Side-chain swaps in a minibinder against an IS200/IS605 family transposase

A phenylalanine, set in a strand with helices and loops nearby, marks the binding site on this target, an IS200/IS605 family transposase from Sediminibacterium. All structures and binding effects described here are predicted by computation, and none has been measured.

Target sequence: MPQSAVYLHFVWSTKYRVPILSTSIRYQLLEHMRKNAASKNIHIICINGYVDHLHCLVQLKSGQTIDKIMMLIKGESAHWFNLQDFGVKLEWQSEYFVCSVCQSNLIQIKNYIFNQEKHHAKMTSEEELKLLLKRHRLSY

Starting binder, 73 residues: DDDDEDFRELARIFLEALLFQFDDEALREAALLFFLRLLSSSSSSSSSSSFTYRDSNGNVTYTFWYYRDRRRR

Backbone model:
């Protein structure tokens, strides 16, 4: 199988951003997703998130497509989640974002993904966005 | 529309991740402009859309892509 240097950063969220992924539930979900992806030959470099969204860094292999990777991860994970006795139901938002990642940025992105709880504890996403828009004289 | 609002909130999360990834102020500004262009769109576009950033020398540095699933809601 050919080696590739194609790295993809995926982001998706719970439907309506409901904050159901508490720490214990989230870690069990993440562990399941790593195992399921490995069984489907999907190379997850790292995956982490917060109460309402997940970030996943994937090394794309020959013959794989962006939409199939997301279908296999999101669909299975919601199904598995809802068979557990967590006391909440999971539905993912159907849409997602993806960006290619330069190999030189892999360490930065891995650190960003690994530290999701610390990042959001320091400043909310909305606060950070507002500061960046203000700094660049842009509005939202 | 709740689906449009949900998409815009996801786009904001995605922009944050892009800004964390980019060290270059020009590239960070390009990501902000892409985000603002995305927010101004009222279209429930097809399955994907992309934007390519070029630096001042015309070199392609990044391509941004998103997906909207239109098969089932």
């Amino acid at each position: 199988m050919p080696q590739s240097a194609v790295y993809l950063h995926f982001v998706w969220s719970t439907k309506y951003r409901v904050p159901i992924l508490s720490t214990s539930i989230r870690y069990q979900l993440l562990e399941h997703m790593r195992k399921n992806a490995a069984s489907k030959n999907i190379h997850i470099i790292c995956i982490n998130g917060y109460v309402d969204h997940l970030h996943c860094l994937v090394q794309l292999k020959s013959g794989q497509t962006i939409d199939k990777i997301m279908m296999l991860i999101k669909g299975e994970s919601a199904h598995w989640f809802n068979l557990q006795d967590f006391g909440v139901k999971l539905e993912w938002q159907s849409e997602y974002f993806v960006c290619s990642v330069c190999q030189s940025n892999l360490i930065q992105i891995k650190n960003y993904i690994f530290n999701q709880e610390k990042h959001h504890a320091k400043m909310t996403s909305e606060e950070e966005l507002k500061l960046l828009l203000k700094r660049h004289r842009l509005s939202y | 529309d709740d689906d449009d609002e949900d998409f815009r909130e996801l786009a904001r999360i995605f922009l944050e991740a892009l800004l964390f990834q980019f060290d270059d102020e020009a590239l960070r500004e390009a990501a902000l402009l892409f985000f603002l262009r995305l927010l101004s769109s009222s279209s429930s576009s097809s399955s994907s859309s992309s934007f390519t950033y070029r630096d001042s020398n015309g070199n392609v540095t990044y391509t941004f892509w998103y997906y909207r699933d239109r098969r089932r809601r």

Swaps always refer to binder residues. Each mutant is made from, and compared with, the best design so far.

1. Glu9 to Ser, Ala17 to Ser and Gln21 to Ala, all in the first helix, together improve predicted binding. The starting design cannot be placed reliably on the target, whereas here Ser9 hydrogen-bonds to target Arg17, and Ser17 and Ala21 rest against target Tyr112. Small side chains may let the helix approach closely, though no swap is tested alone. All three are kept.

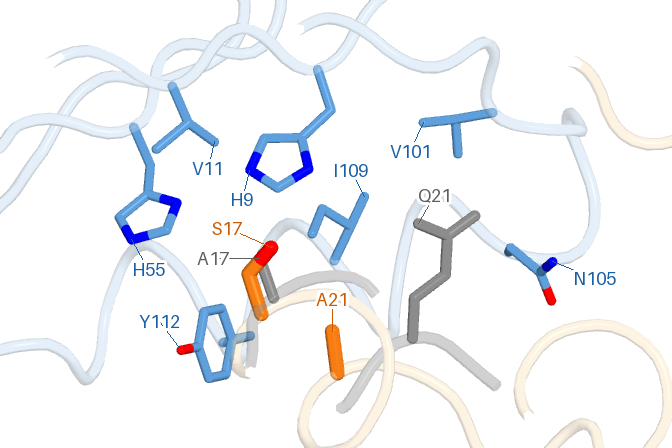
Gln21 to Ala and Ala17 to Ser, with old side chains in gray, new ones in orange and target residues, including Ile109 and Tyr112, in blue. Here and below, any dashes link polar atoms that lie close in one sampled model; a bond that most other predictions lack is treated as absent in the text.

2. With Leu19 to Lys, Ser42 to Arg and Tyr67 to Leu, the mutant ranks higher. Position 19, in the first helix, trades nonpolar contact with target Leu132 for a salt bridge to target Glu128. Position 42 stays out of the interface, and Leu67, in the second strand, retains the backbone pairing and side-chain contact with target Tyr96. Binder Asp6 also gains a salt bridge to target Arg17. The added charge pairs may help, and all three swaps carry forward.

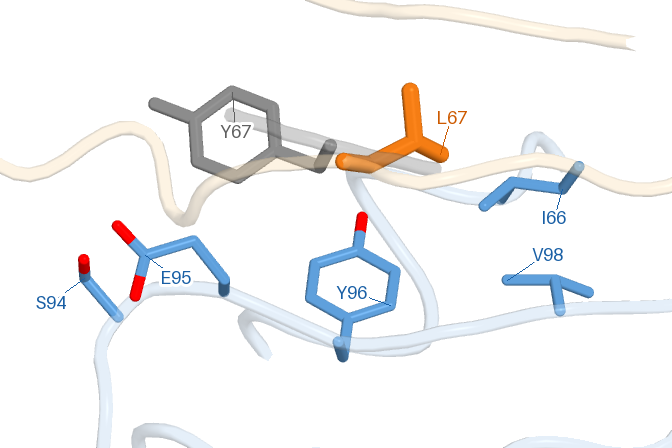
Tyr67 to Leu beside target Ile66, Tyr96 and Val98.

3. Tyr66 to Arg greatly reduces predicted binding. The tyrosine, in the second strand, lies against target Glu95 and Phe97, and with arginine the binder has no dependable placement. The ring probably covers this surface better than a flexible, charged chain can.

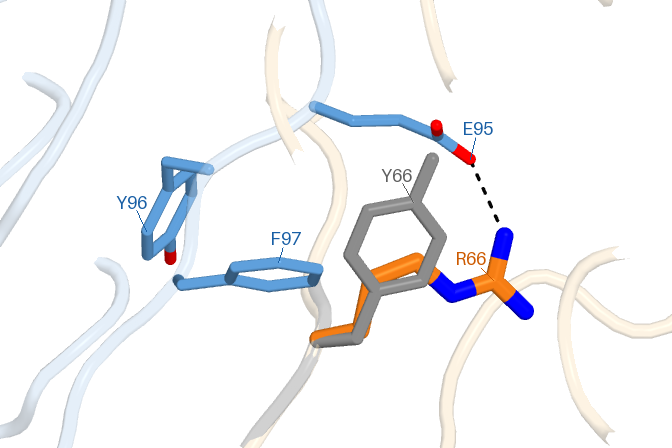
Tyr66 to Arg with target Glu95, Tyr96 and Phe97.

4. Combining Trp65 to Tyr with Tyr66 to Arg gives a mutant that ranks far lower. Trp65 had touched target Leu8, Ile66, Val98 and Cys99, but now the whole docking is uncertain. Arg66 alone has that effect, so little can be learned here about position 65.

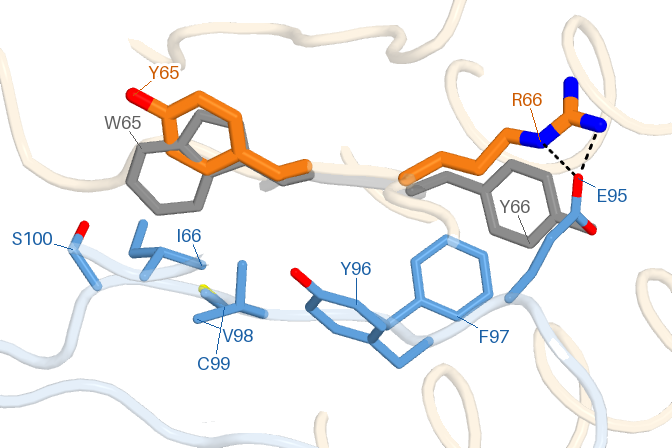
Trp65 to Tyr and Tyr66 to Arg along target residues Glu95 to Ser100.

5. Leu10 to Met with Arg12 to Leu underperforms in silico. In the first helix, Met10 keeps the leucine's contacts with target Trp12 and Phe97 but leaves Val11 and Tyr96 for the more polar Ser13, Gln93 and Glu95. Leu12 meets target Ser125 and Leu129 as the arginine did, while binder Asp6 loses its salt bridge. Branched leucine may fit the nonpolar patch better at position 10, but either swap could be responsible.

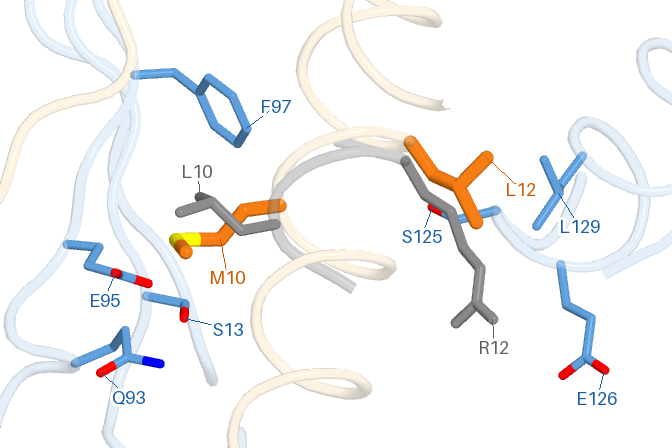
Leu10 to Met and Arg12 to Leu near target Gln93, Phe97, Ser125 and Leu129.

6. Tyr53 to Gly, Tyr62 to Trp and Tyr66 to Arg are together expected to reduce affinity sharply. Tyr53, in the first strand, had no lasting target contact, and Tyr62, in the second, hydrogen-bonded to target Asn105. No reliable complex emerges, which Arg66 could explain by itself, so the other swaps cannot be judged.

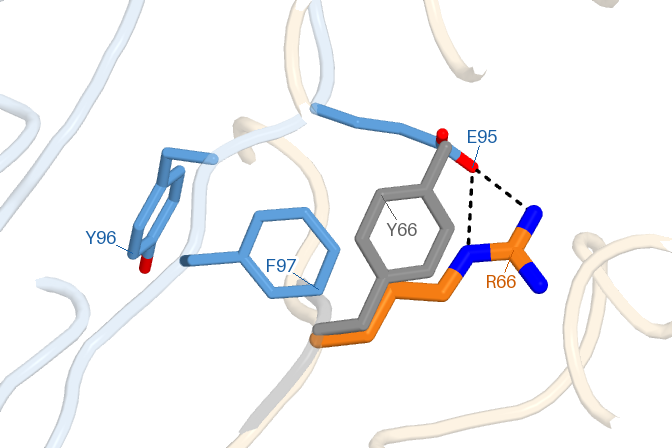
Tyr66 to Arg next to target Glu95 and Phe97.

7. Trp65 to Tyr, on its own, ranks lower. Tyrosine preserves the backbone pairing with target Val98 and still touches target Ile66 and Val98, but no longer reaches Leu8 or Cys99. The larger indole ring apparently fills this hydrophobic surface more completely.

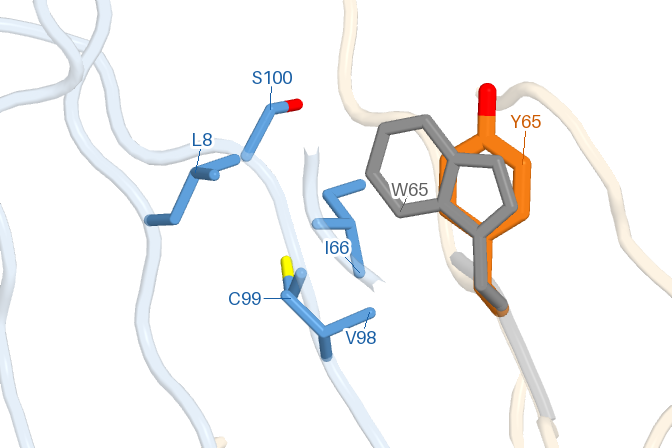
Trp65 to Tyr among target Leu8, Ile66, Val98 and Cys99.

8. Asn59 to Asp leaves predicted binding essentially unchanged. Neither side chain at this loop position engages the target consistently, which may be why the charge is tolerated. The swap is not kept.

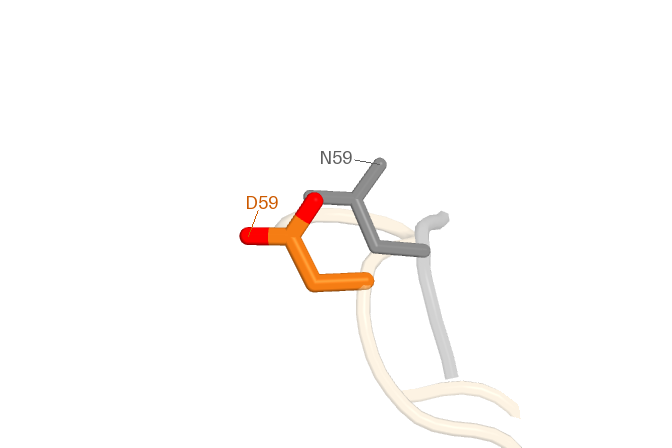
Asn59 to Asp, with no target residue close enough to be drawn.

9. Glu5 to Pro, Asp6 to Glu and Leu67 to Phe together reduce predicted binding. Phe67 adds contacts with target Ile66, Asp67 and Val98. However, Glu6 loses the salt bridge to target Arg17 and sits near the like-charged target Glu95, while Pro5 gives up a faint contact with Arg17 and may disturb the first helix. These costs plausibly outweigh the extra packing.

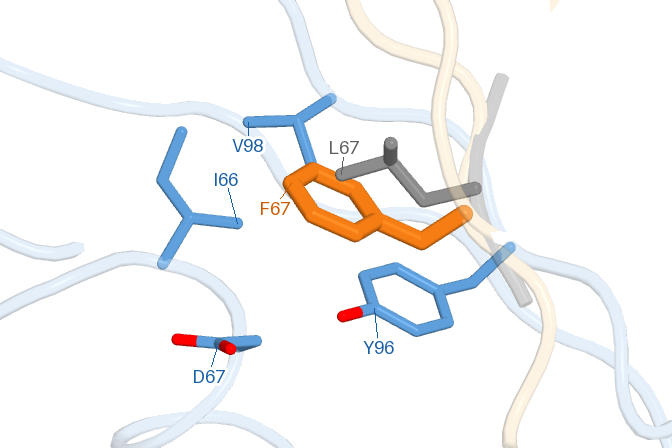
Leu67 to Phe against target Ile66, Asp67, Tyr96 and Val98.

10. The mutant carrying Arg12 to Phe, Phe14 to Met and Phe20 to Glu underperforms by a wide margin in silico. Phe12 keeps contact with target Ser125 but not Leu129. Met14 still meets target Phe97 and Cys99, and Glu20 still meets target Tyr112 and His119, but both replace aromatic rings in the first helix. Poorer packing and a partly buried carboxylate are possible causes, and binder Asp6 again loses its salt bridge.

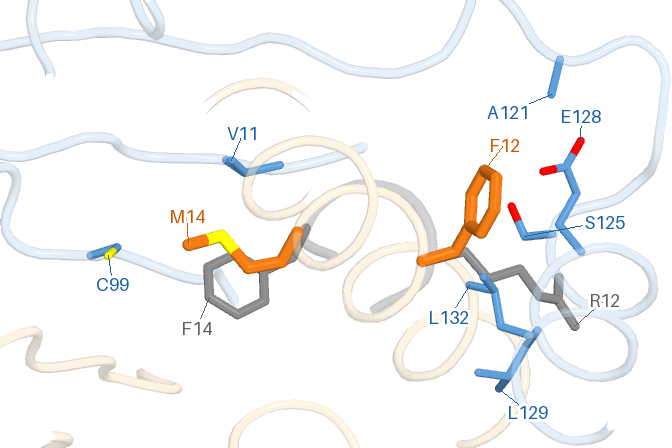
Arg12 to Phe and Phe14 to Met near target Val11, Cys99, Ser125 and Leu129.

11. Asp69 to Phe ranks far lower. The aspartate, in the loop after the second strand, forms a salt bridge with target Lys74 and pairs its backbone with target Ser94. With phenylalanine the binder's position becomes uncertain, suggesting that this polar spot needs a compact, acidic side chain.

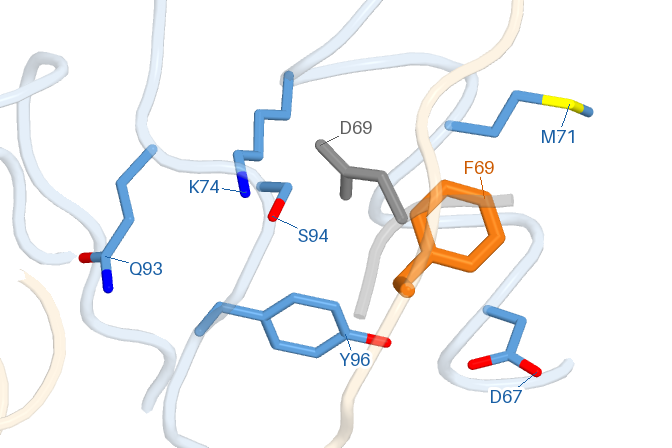
Asp69 to Phe near target Met71, Lys74 and Ser94.

12. Predicted binding is reduced by Glu5 to Tyr, Phe14 to Leu and Phe22 to His. Tyr5 finds target Tyr16, but Leu14 holds only target Phe97 and loses Cys99. His22 makes none of the phenylalanine's contacts with target Cys99, Asn105 and Ile109, and the Asp6 salt bridge disappears from the binder. Thinner hydrophobic packing along the first helix may account for the decline.

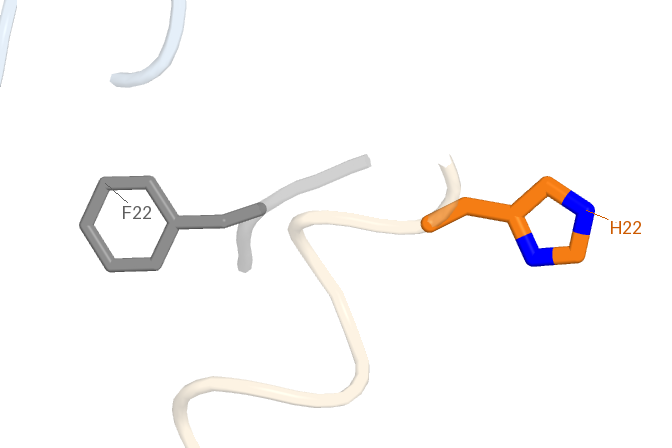
Phe22 to His, with the old binder laid onto the new pose and no target residue near enough to be drawn.

13. Arg28 to Val with Val60 to Glu is expected to enhance affinity. In the second helix, Val28 settles against target His136, where the arginine had no persistent partner. Glu60, in a loop, touches target Cys102 as the valine did, and binder Arg8 gains a salt bridge to target Glu126. The new packing and charge pair may both contribute, and the two swaps are retained.

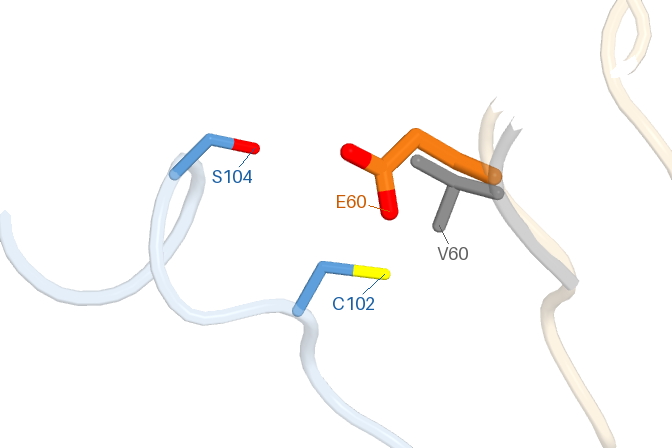
Val60 to Glu beside target Cys102 and Ser104.

14. Asp2 to Arg, Asp6 to Gly and Phe7 to Met give a mutant that ranks lower. Both aspartates, at the start of the first helix, had salt bridges to target Arg17. Arg2 only grazes target Tyr16, Gly6 offers just a backbone hydrogen bond to target Gln93, and Met7 meets target Phe97 more loosely than the ring did. Removing the acids beside a basic target loop is a likely cost, though it is not isolated.

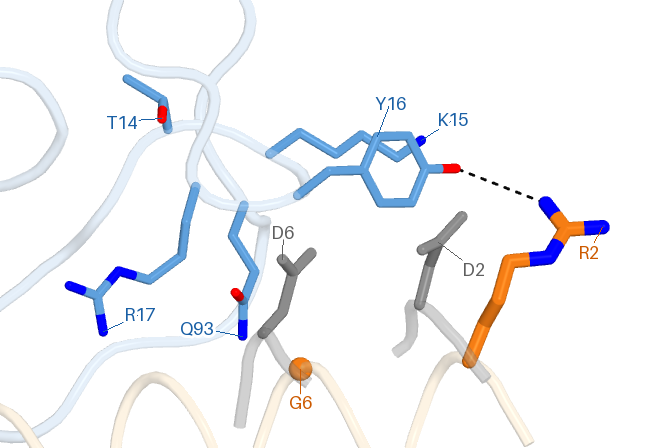
Asp6 to Gly and Asp2 to Arg near target Lys15, Tyr16, Arg17 and Gln93.

15. Glu60 to Ser with Leu67 to Tyr ranks about level with the best design so far. Ser60 makes lighter contact with target Cys102, while Tyr67 adds target Ile66 and Asp67 and keeps the backbone pairing with target Tyr96. The effects may be small or may cancel, and neither swap is kept.

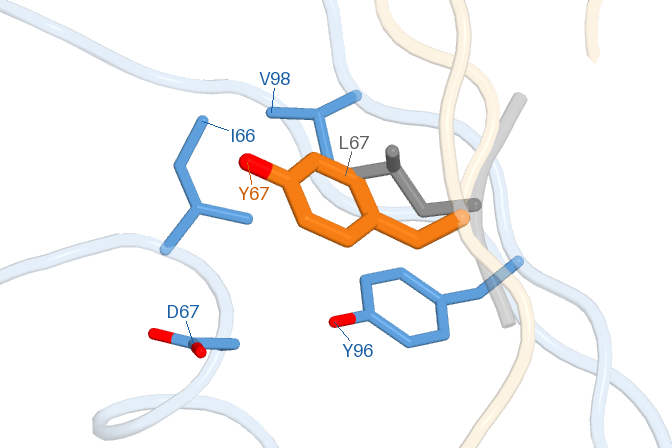
Leu67 to Tyr with target Ile66, Asp67 and Tyr96.

16. Tyr62 to Trp outperforms the best design so far in silico. The tyrosine touched target Cys102 and hydrogen-bonded to target Asn105, whereas the tryptophan lies against Cys99 and Asn105. Nearby, binder Ala21 and Phe22 gain contacts with target Tyr112 and Gln108, respectively. The broader ring seems to be worth more than the hydrogen bond, and it carries forward.

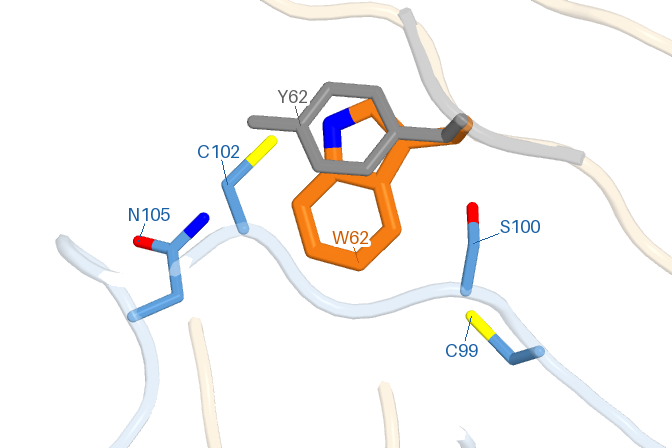
Tyr62 to Trp among target Cys99, Ser100, Cys102 and Asn105.

17. Tyr66 to Arg, now alongside Trp62, strongly reduces predicted binding. This time the arginine is placed against target Glu95 and Phe97 and even forms a salt bridge with Glu95, but binder Asp2 and Asp6 lose theirs to target Arg17. The local charge pair appears to be no substitute for the aromatic ring.

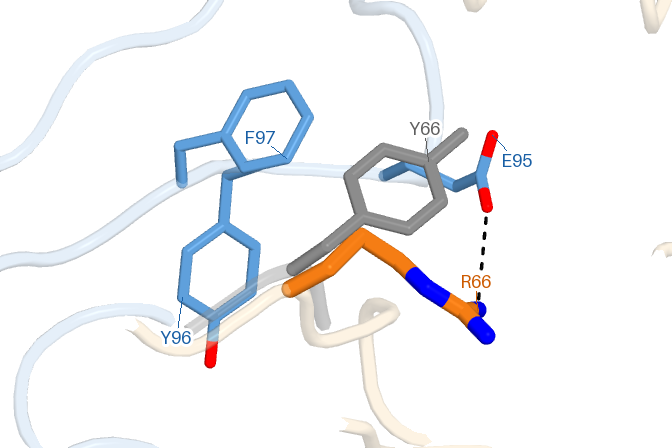
Tyr66 to Arg beside target Glu95, Tyr96 and Phe97.

The best design overall is mutant 16, which carries the swaps of mutants 1, 2 and 13 as well as Trp62. It ranks far higher than the start, and its interface is predicted with confidence.

Final binder: DDDDEDFRSLARIFLESLKFAFDDEALVEAALLFFLRLLSSRSSSSSSSSFTYRDSNGNETWTFWYLRDRRRR

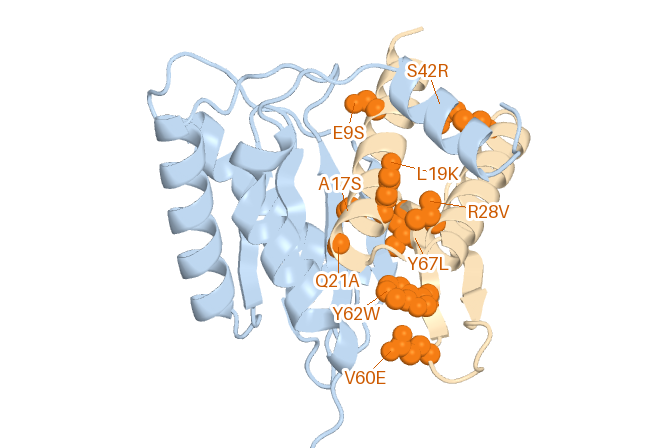
The whole final complex, with the target in pale blue, the binder in pale orange and side chains that differ from the start as orange spheres.

The predictions favor a binder strand that pairs its backbone with target Ser94, Tyr96, Val98 and Ser100. Single swaps give the clearest preferences: tryptophan at binder positions 62 and 65, the tyrosine ring at 66 against target Phe97, and aspartate at 69 facing target Lys74. Position 67 appears to accept leucine or tyrosine.

Evidence for the helices comes from combined swaps and is less certain. It favors acids at binder positions 2 and 6 beside target Arg17, leucine at 10, phenylalanine at 14, 20 and 22, and small residues at 9, 17 and 21. In the final model, binder Val28, Leu32, Phe35 and Leu36 also cover a largely nonpolar stretch from target Leu129 to Tyr140. The predictions weigh against shrinking the interface rings or replacing them with charged side chains, even where a salt bridge is available, and against removing the acids that face the target's basic residues.